Nanobody variants against the Campylobacter ATP-dependent Clp protease proteolytic subunit

Target sequence: MANEISFHPNDIQTTLLADRNIFLYGEINQDICLATQKTLLYFDGIDDKSDINIYISGPGGSINDGLGLIDIMRTIKSRINVICVGQAASMSALIFLNGDRRYMMPNSQLMLHQPLGGASGQASNIELISKQILKLKARINNMISQNSALDLKRVESITDRDCYIDAQTALEYGLADDIIKPTKNRKTKNQIKRIANV

Starting nanobody, numbered sequentially rather than by an antibody scheme: QVQLVESGGGLVQAGGSLRLSCAASGFTLRIWYMAWYRQAPGKQRELVAAIYLGGDTEYADFVKGRFTISRGNAKNTVYLQMNSLSVEDTAVYYCATLVRGGGRLFEPYWGQGTQVTVSS

A model of the two together, with the target as the first chain:
């Protein structure tokens, strides 16, 4: 006697999209940012009063593509809830910080660091590239400061080296607005019997 | 409405101590940051000490261990314990906080200030 209920992957995607959920997982690049921007504009176009949820997990990636996504997030009328799952690092952390409401899962973390960069070749090219990297560093640190309770000096200290920030610390620094509370488990009612006569 | 009420200012002799209090009320929003700033006549307002939601603290260089910021057990209350006061500490001391609501950037709120006067 088998239950013949089939589960099709498109049913999952359709159900999640109907609830205005976006999963921004993996490296930030042009393709994922374009798909996310289209989805945000679509949801906002059909209903600008309901929230949109972005679940984010990933290592960061393209700074320009990520900043473009942040610009769209700030342009639409719908409120955006961003939920950090696992780890949001680098550009992924910056996207998280720019949500209207920023939630972290209890075991999740942020990783903030200064822009990666290097230069080789002629000394004049090294100097030019270094100045551009420093300008980008200042822009990113200012964005973190404006989206947190940390002043610029504190942000510069934290980002001067890779800094892993757990959910509780992120909440305390104003890098997150709340931590998702787990639903209570009914472990004693849900299938596990205890042997009381030991 | 958010309201910050400072107390504990006054006249004190050099080398003396004062304890400032700031009570925050009317909050329906989370308070991530509470701080003391000061402004002497003819000078710009400057940070003295700050305390974050988790208890981390920050002090201006001129404090040199003389002042201690702390949170009280009372709802949204912070203290500034000021020891070894000198004439250069004479200023109006302001309590400040930061809140964030509804996806807005952080917004500062200021108290009215309390005068601290250190006599030689």
């Amino acid at each position: 006697m088998a239950n013949e209920i089939s589960f099709h992957p498109n049913d999952i995607q359709t159900t999640l999209l109907a609830d205005r959920n976006i999963f921004l997982y993996g490296e930030i690049n042009q393709d994922i940012c374009l798909a996310t921007q289209k989805t945000l504009l679509y949801f906002d176009g059909i209903d600008d009063k309901s929230d949109i949820n972005i679940y984010i997990s990933g290592p960061g990636g393209s700074i320009n593509d990520g900043l473009g996504l942040i610009d769209i997030m700030r342009t639409i009328k719908s409120r955006i809830n961003v939920i950090c799952v696992g780890q949001a690092a680098s550009m992924s952390a910056l996207i998280f910080l720019n949500g209207d409401r920023r939630y972290m899962m209890p075991n999740s973390q942020l990783m903030l660091h200064q822009p990666l960069g290097g230069a080789s070749g002629q000394a004049s090219n090294i100097e030019l590239i270094s100045k551009q990297i420093l300008k980008l560093k200042a822009r990113i640190n200012n964005m973190i400061s404006q989206n947190s309770a940390l002043d610029l000096k504190r942000v510069e200290s934290i980002t001067d080296r890779d800094c892993y920030i757990d959910a509780q610390t992120a909440l305390e620094y104003g890098l997150a607005d709340d931590i998702i509370k787990p639903t209570k488990n009914r472990k004693t009612k849900n299938q596990i019997k205890r042997i009381a006569n030991v | 409405q958010v309201q910050l009420v400072e107390s504990g200012g006054g006249l004190v002799q050099a080398g003396g101590s004062l304890r400032l209090s700031c009570a925050a009320s009317g909050f329906t929003l989370r308070i991530w940051y509470m701080a003391w700033y000061r402004q002497a006549p003819g000078k710009q307002r400057e940070l003295v000490a700050a305390i974050y939601l988790g208890g981390d603290t920050e002090y201006a260089d001129f404090v040199k261990g003389r002042f201690t910021i702390s949170r009280g057990n009372a709802k949204n209350t912070v203290y500034l314990q000021m020891n070894s006061l000198s004439v250069e500490d004479t200023a109006v001391y302001y309590c400040a906080t930061l809140v964030r609501g509804g996806g807005r950037l952080f917004e500062p709120y200021w108290g009215q200030g309390t005068q601290v006067t250190v006599s030689s």

All structures and binding effects here are computed predictions, not measurements.

1. Q: What does R100E/G102Y, in CDR3, do to the starting design? A: The variant underperforms it in silico, so the start remains the running best. One mutation reverses a charge and the other replaces a flexible glycine with a bulky ring. Neither design has a reliably modelled position on the target, so contacts cannot explain the result.

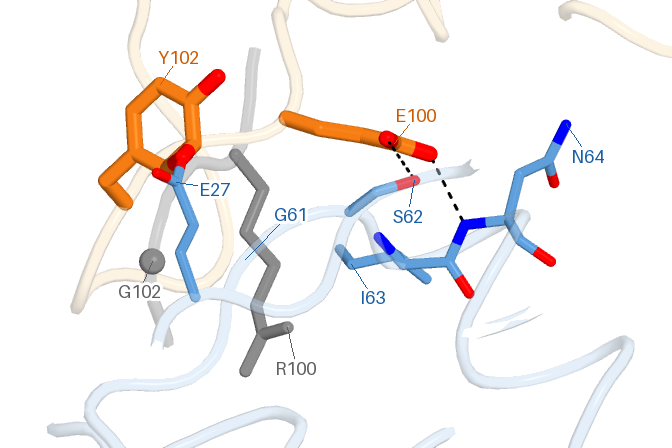
R100E/G102Y near target Glu27, Ser62 and Ile63, with the old binder laid onto the new pose; old side chains are gray, new ones orange and target residues blue. Only one of the repeated predictions is pictured each time, with dashes for its possible hydrogen bonds; the description keeps to bonds found in a majority of the models.

2. Q: How does L53S, in CDR2, fare? A: It underperforms the running best in silico and is dropped. A hydrophobic side chain becomes small and polar, but with neither binder placed reliably, no particular contact accounts for the outcome.

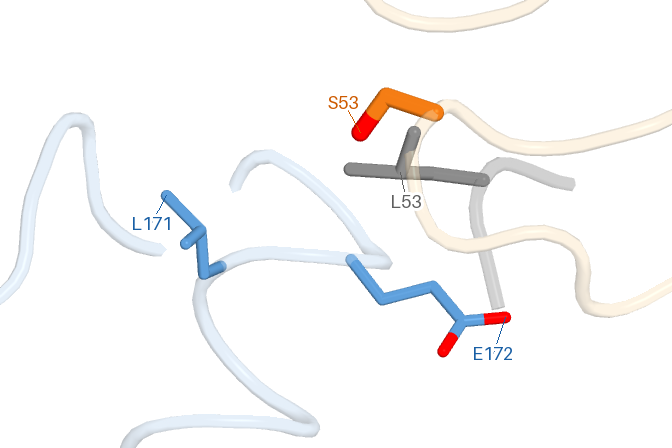
L53S beside target Leu171 and Glu172.

3. Q: What comes of G54L/P108R, in CDR2 and CDR3? A: This variant far outperforms the start in silico and becomes the running best. The binder now has a well-defined pose, in which its Leu54 rests against target Gln168 and Glu172 and forms a backbone hydrogen bond to Glu172. Binder Arg108 makes no consistent target contact here. That suggests Leu54 helps seat CDR2 on this helix, though the paired mutations cannot be credited separately.

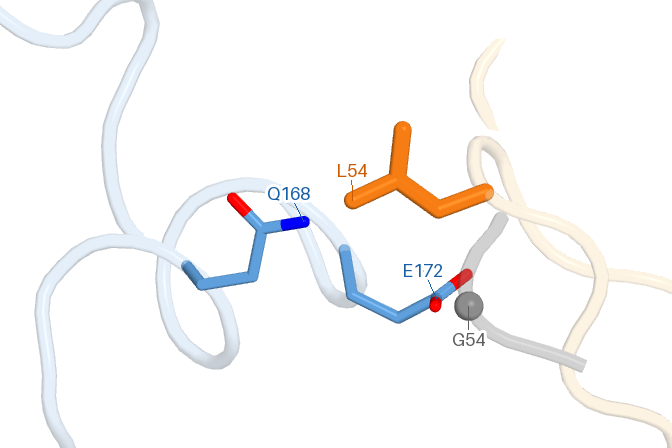
G54L beside target Gln168 and Glu172.

4. Q: What happens when W32Y swaps one aromatic for another in CDR1? A: In silico, the variant underperforms the running best by a wide margin. Binder Trp32 lies against target Leu171, Gly174 and Asp177, whereas with tyrosine the binder's placement becomes uncertain. The larger indole probably covers this patch in a way that a single ring cannot. Trp32 stays.

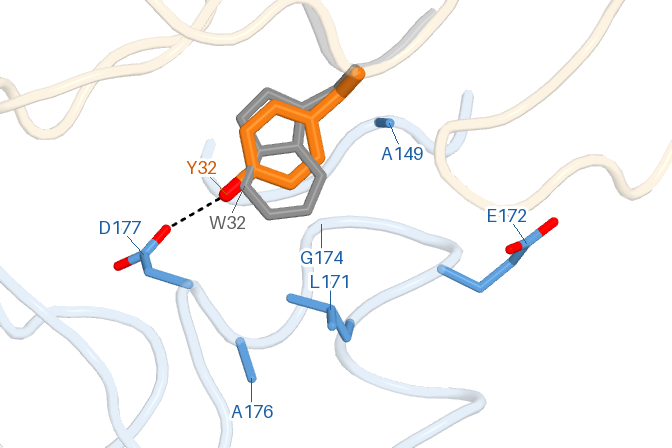
W32Y among target Ala149, Leu171, Gly174 and Asp177.

5. Q: How does R100F, in CDR3, compare with the running best? A: It underperforms heavily in silico and is not kept. Binder Arg100 forms a salt bridge with target Asp177 and hydrogen bonds to the backbone of target Gly99 and Asp100, despite lying against the target's like-charged Arg102. Phenylalanine offers neither the charge nor the hydrogen bond donors, which may be why the variant has no dependable pose.

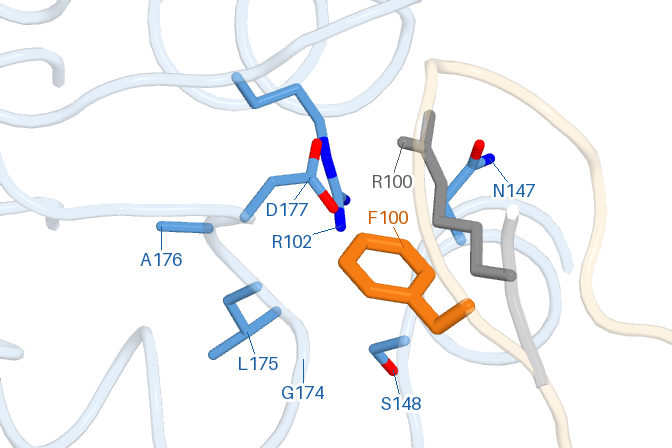
R100F near target Arg102, Gly174 and Asp177, with the variant laid onto the earlier design's pose.

6. Q: What is the effect of G102W/L105S, both in CDR3? A: The variant roughly matches the running best in silico and is not adopted. Binder Gly102 has no lasting target contact, while Trp102 reaches target Arg79 and Arg101. Binder Leu105 leans on target Gln146, but Ser105 only grazes Gln146 and Asn147, and binder Phe106 loses contact with target Ala149. Gains and losses may cancel, or both may matter little.

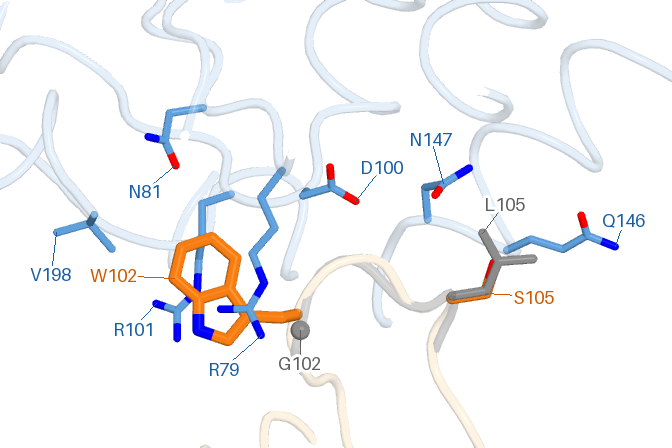
G102W/L105S with target Arg79, Arg101, Gln146 and Asn147.

7. Q: What does L54V, a hydrophobic swap in CDR2, do? A: It greatly underperforms the running best in silico, so Leu54 remains. Binder Leu54 contacts target Gln168 and Glu172, whereas the valine variant cannot be placed with confidence. Valine is shorter and branches closer to the backbone, so it may fall short of the helix or alter the loop's shape.

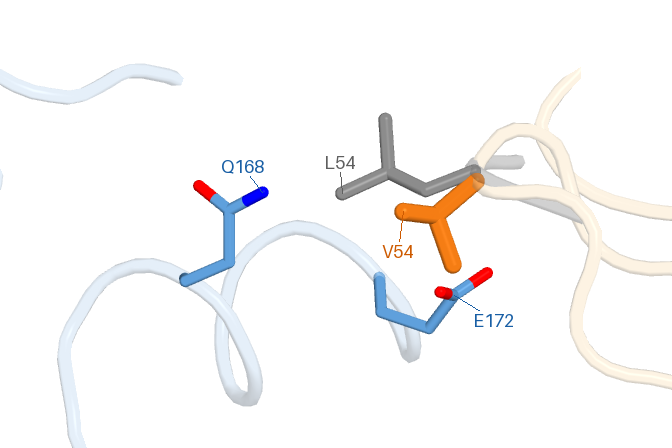
L54V near target Gln168 and Glu172, with the variant laid onto the earlier design's pose.

8. Q: Where does L105R, in CDR3, rank? A: It comes out about level with the running best in silico, and Leu105 is retained. The leucine touches target Gln146, while the arginine finds no steady partner. Together with variant 6, this suggests that the side chain at binder position 105 contributes little.

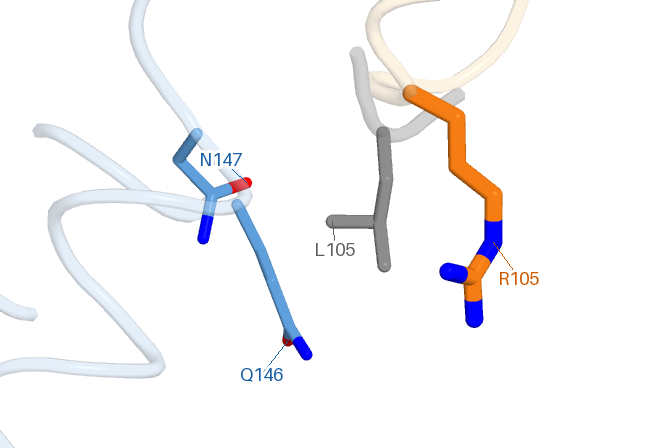
L105R beside target Gln146 and Asn147.

9. Q: What follows from Y52V, in CDR2? A: The variant underperforms the running best sharply in silico and is set aside. Binder Tyr52 nestles against target Ala149, Glu172 and Tyr173 and hydrogen bonds to target Arg154. With valine, no clear pose emerges. A short aliphatic side chain probably cannot span this area between the target's loop and helices.

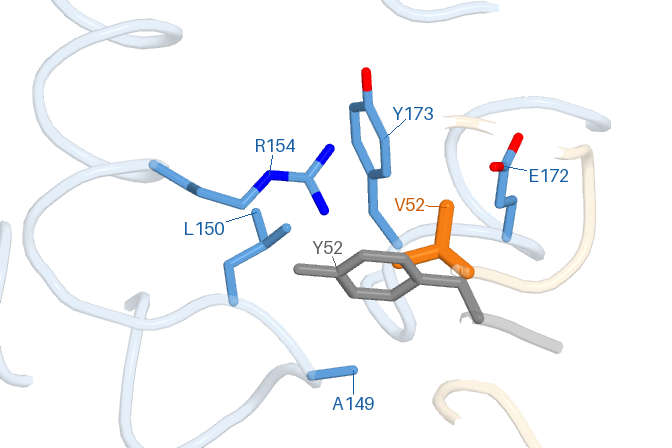
Y52V among target Ala149, Arg154, Glu172 and Tyr173.

10. Q: How does Y52Q fare at the same position? A: It too far underperforms the running best in silico, and Tyr52 stays. Glutamine can form hydrogen bonds, yet the binder's placement is again uncertain. Since neither a small hydrophobic nor a flexible polar residue substitutes, the fit of the ring against target Ala149, Glu172 and Tyr173 is likely important.

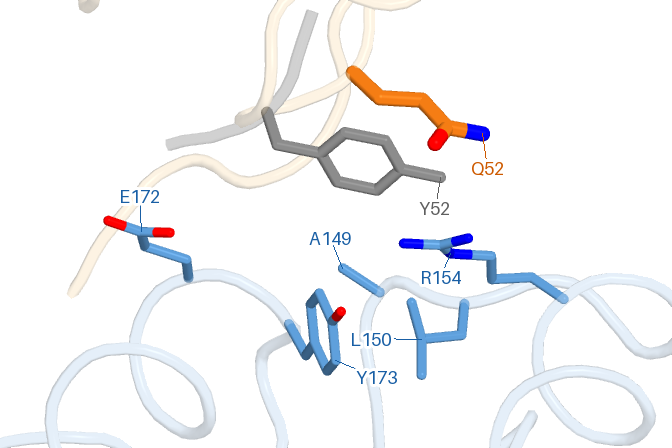
Y52Q among target Ala149, Arg154, Glu172 and Tyr173.

11. Q: What does L98A, near the base of CDR3, do? A: It outperforms the running best in silico and is carried forward with G54L/P108R. Binder Leu98 touches target Ala149, while Ala98 has no consistent target contact, so the contacts do not explain the gain. One possibility is that a smaller side chain gives neighboring residues room to settle.

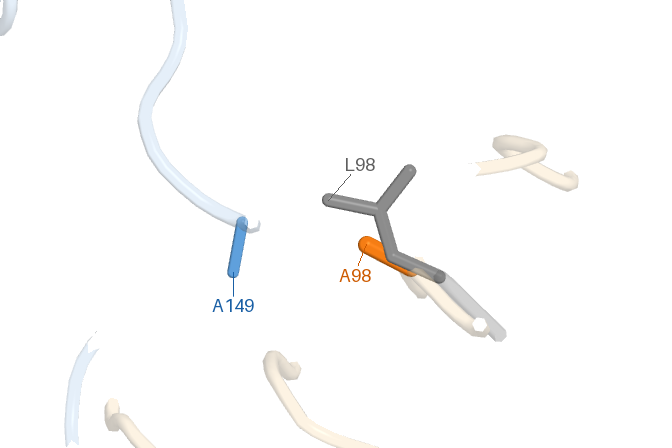
L98A beside target Ala149.

12. Q: What is the result of R30H/L54R, in CDR1 and CDR2? A: The pair strongly underperforms the running best in silico and is discarded. Binder Arg30 forms a salt bridge with target Asp178 and a hydrogen bond to the Asp177 backbone, and His30 keeps neither. Binder Arg54 retains the contacts with target Glu172 and hydrogen bonds to Gln168. However, binder Trp32 loses target Asp177, and binder Leu53 loses target Leu171 and its backbone bond to Glu172. Either mutation could be responsible.

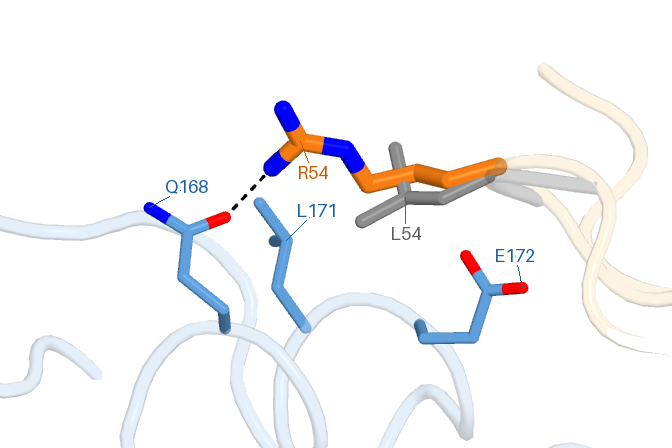
L54R with target Gln168, Leu171 and Glu172.

13. Q: How does R30F/F106Y, in CDR1 and CDR3, compare? A: In silico it greatly underperforms the running best, which stands. Binder Phe30 gives up the arginine's links to target Asp177 and Asp178. Binder Tyr106 preserves the phenylalanine's contacts and adds a hydrogen bond to the backbone of target Gly174. Elsewhere, binder Tyr52 and Leu53 lose hydrogen bonds to target Arg154 and Glu172, respectively. Losing Arg30 is a plausible cause, shared with variant 12, but neither variant isolates it.

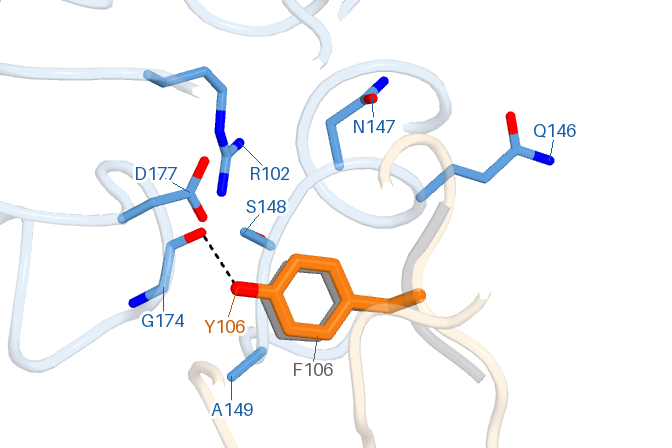
F106Y with target Gln146, Asn147, Ser148, Ala149 and Gly174.

14. Q: What happens when L54N puts a polar amide into CDR2? A: The variant underperforms the running best by a large margin in silico, so Leu54 is kept. Binder Asn54 touches and hydrogen bonds to target Glu172 but lacks the leucine's contact with Gln168. Binder Tyr52 also loses target Ala149, Arg154 and Glu172, and binder Asp56 comes close to the like-charged Glu172. Leucine may therefore help position the whole loop.

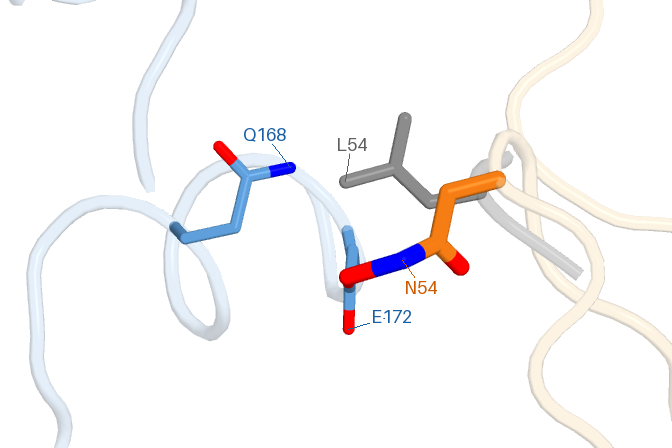
L54N beside target Gln168 and Glu172.

15. Q: Where does Y33H/L53K, in CDR1 and CDR2, rank? A: It far underperforms the running best in silico, and neither mutation is kept. Binder residue 33 only brushes target Ala149, whether tyrosine or histidine. Binder Leu53 sits against target Leu171 and Glu172 with a backbone hydrogen bond to the latter, while Lys53 makes no stable contact. Neighboring binder Tyr52 and Leu54 lose hydrogen bonds too. This points toward L53K, although Y33H may contribute.

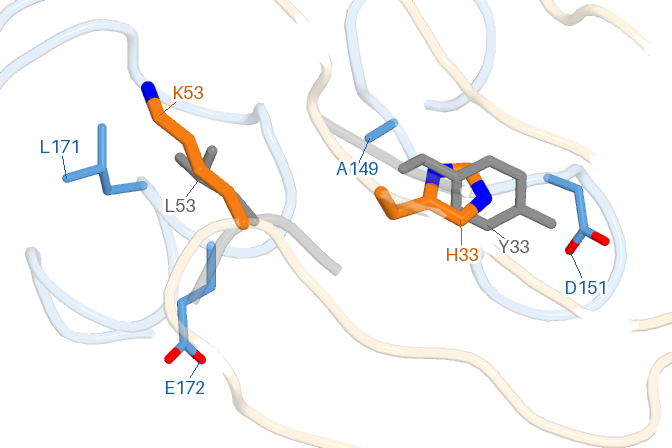
Y33H/L53K with target Ala149, Asp151, Leu171 and Glu172.

16. Q: What is the effect of D56L, in CDR2? A: The variant outperforms the running best in silico and takes its place. Binder Leu56 keeps the backbone hydrogen bond and packing with target Glu172, and lies against target Tyr173 where Asp56 makes a hydrogen bond. Binder Glu58 now bonds to Tyr173 instead. Some contacts disappear, including the bond from binder Tyr52 to target Arg154. Removing a negative charge beside Glu172 and adding nonpolar contact probably outweigh those losses.

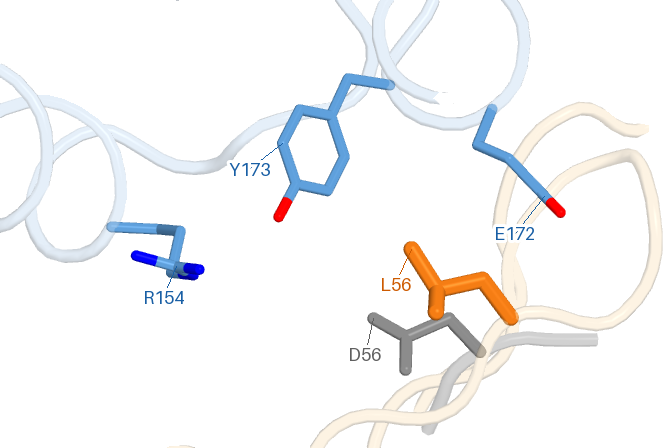
D56L with target Arg154, Glu172 and Tyr173.

17. Q: What comes of R104Q/F106S, both in CDR3? A: The pair underperforms the running best severely in silico and is dropped. Binder Gln104 still touches target Asp100 and avoids the arginine's closeness to target Arg74, but loses the hydrogen bonds to target Asn98 and Asn147. Binder Ser106 bonds to the backbone of target Gln146 and Ser148, yet lacks the ring's packing against Asn147, Ser148, Ala149 and Gly174. The new bonds apparently do not compensate, though the cost cannot be divided between the mutations.

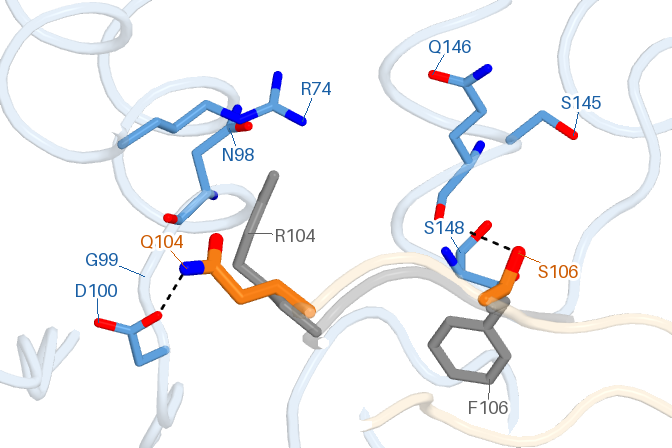
R104Q/F106S with target Arg74, Asn98, Asp100, Gln146 and Ser148.

18. Q: How does L53H, in CDR2, fare? A: It underperforms the running best in silico, and Leu53 stays. Binder His53 contacts target Leu171 and Glu172 and hydrogen bonds to the Leu171 backbone, but lacks the leucine's backbone bond to Glu172. Binder Trp32 gains packing against Leu171 while losing its own bond to that backbone and its contact with target Ala149. Histidine may be competing with the tryptophan for the same partner.

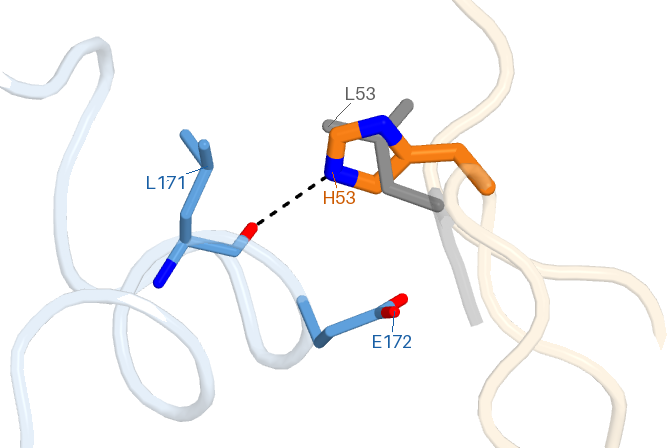
L53H beside target Leu171 and Glu172.

The best design overall is variant 16, which carries G54L/D56L/L98A/P108R and far outperforms the start in silico, with a confidently modelled interface.

Its sequence: QVQLVESGGGLVQAGGSLRLSCAASGFTLRIWYMAWYRQAPGKQRELVAAIYLLGLTEYADFVKGRFTISRGNAKNTVYLQMNSLSVEDTAVYYCATAVRGGGRLFERYWGQGTQVTVSS

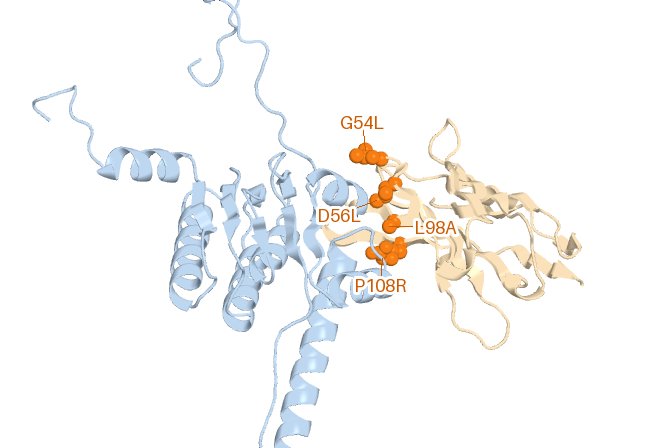
The whole final complex, with the target pale blue, the binder pale orange and the G54L/D56L/L98A/P108R side chains as orange spheres.

The predictions favor a binder whose CDR2 lies along the target helix bearing Leu171, Glu172 and Tyr173. The backbone of binder residues 53 to 56 hydrogen bonds to Glu172, while leucines at 53, 54 and 56 cover the surrounding surface. Large aromatics are preferred alongside them, specifically binder Trp32 and Tyr52. Binder Phe106 covers the target loop from Asn147 to Ala149, although it is never mutated alone.

Around this core, the models favor matched polar partners. Binder Arg100 pairs with target Asp177, and binder Glu58 with target Arg154. Binder Arg104 bonds to target Asn98 and Asn147, and in the final model binder Arg108 reaches the target backbone around Ser148. Alanine is preferred to leucine at binder position 98, while position 105 appears tolerant.

For predicted binding, avoid smaller side chains at binder positions 32 and 52, polar residues at 53 and 54, valine at 54, an acid at 56 and the loss of Arg100. Be cautious about replacing binder Arg30 as well, though that evidence comes only from paired mutations.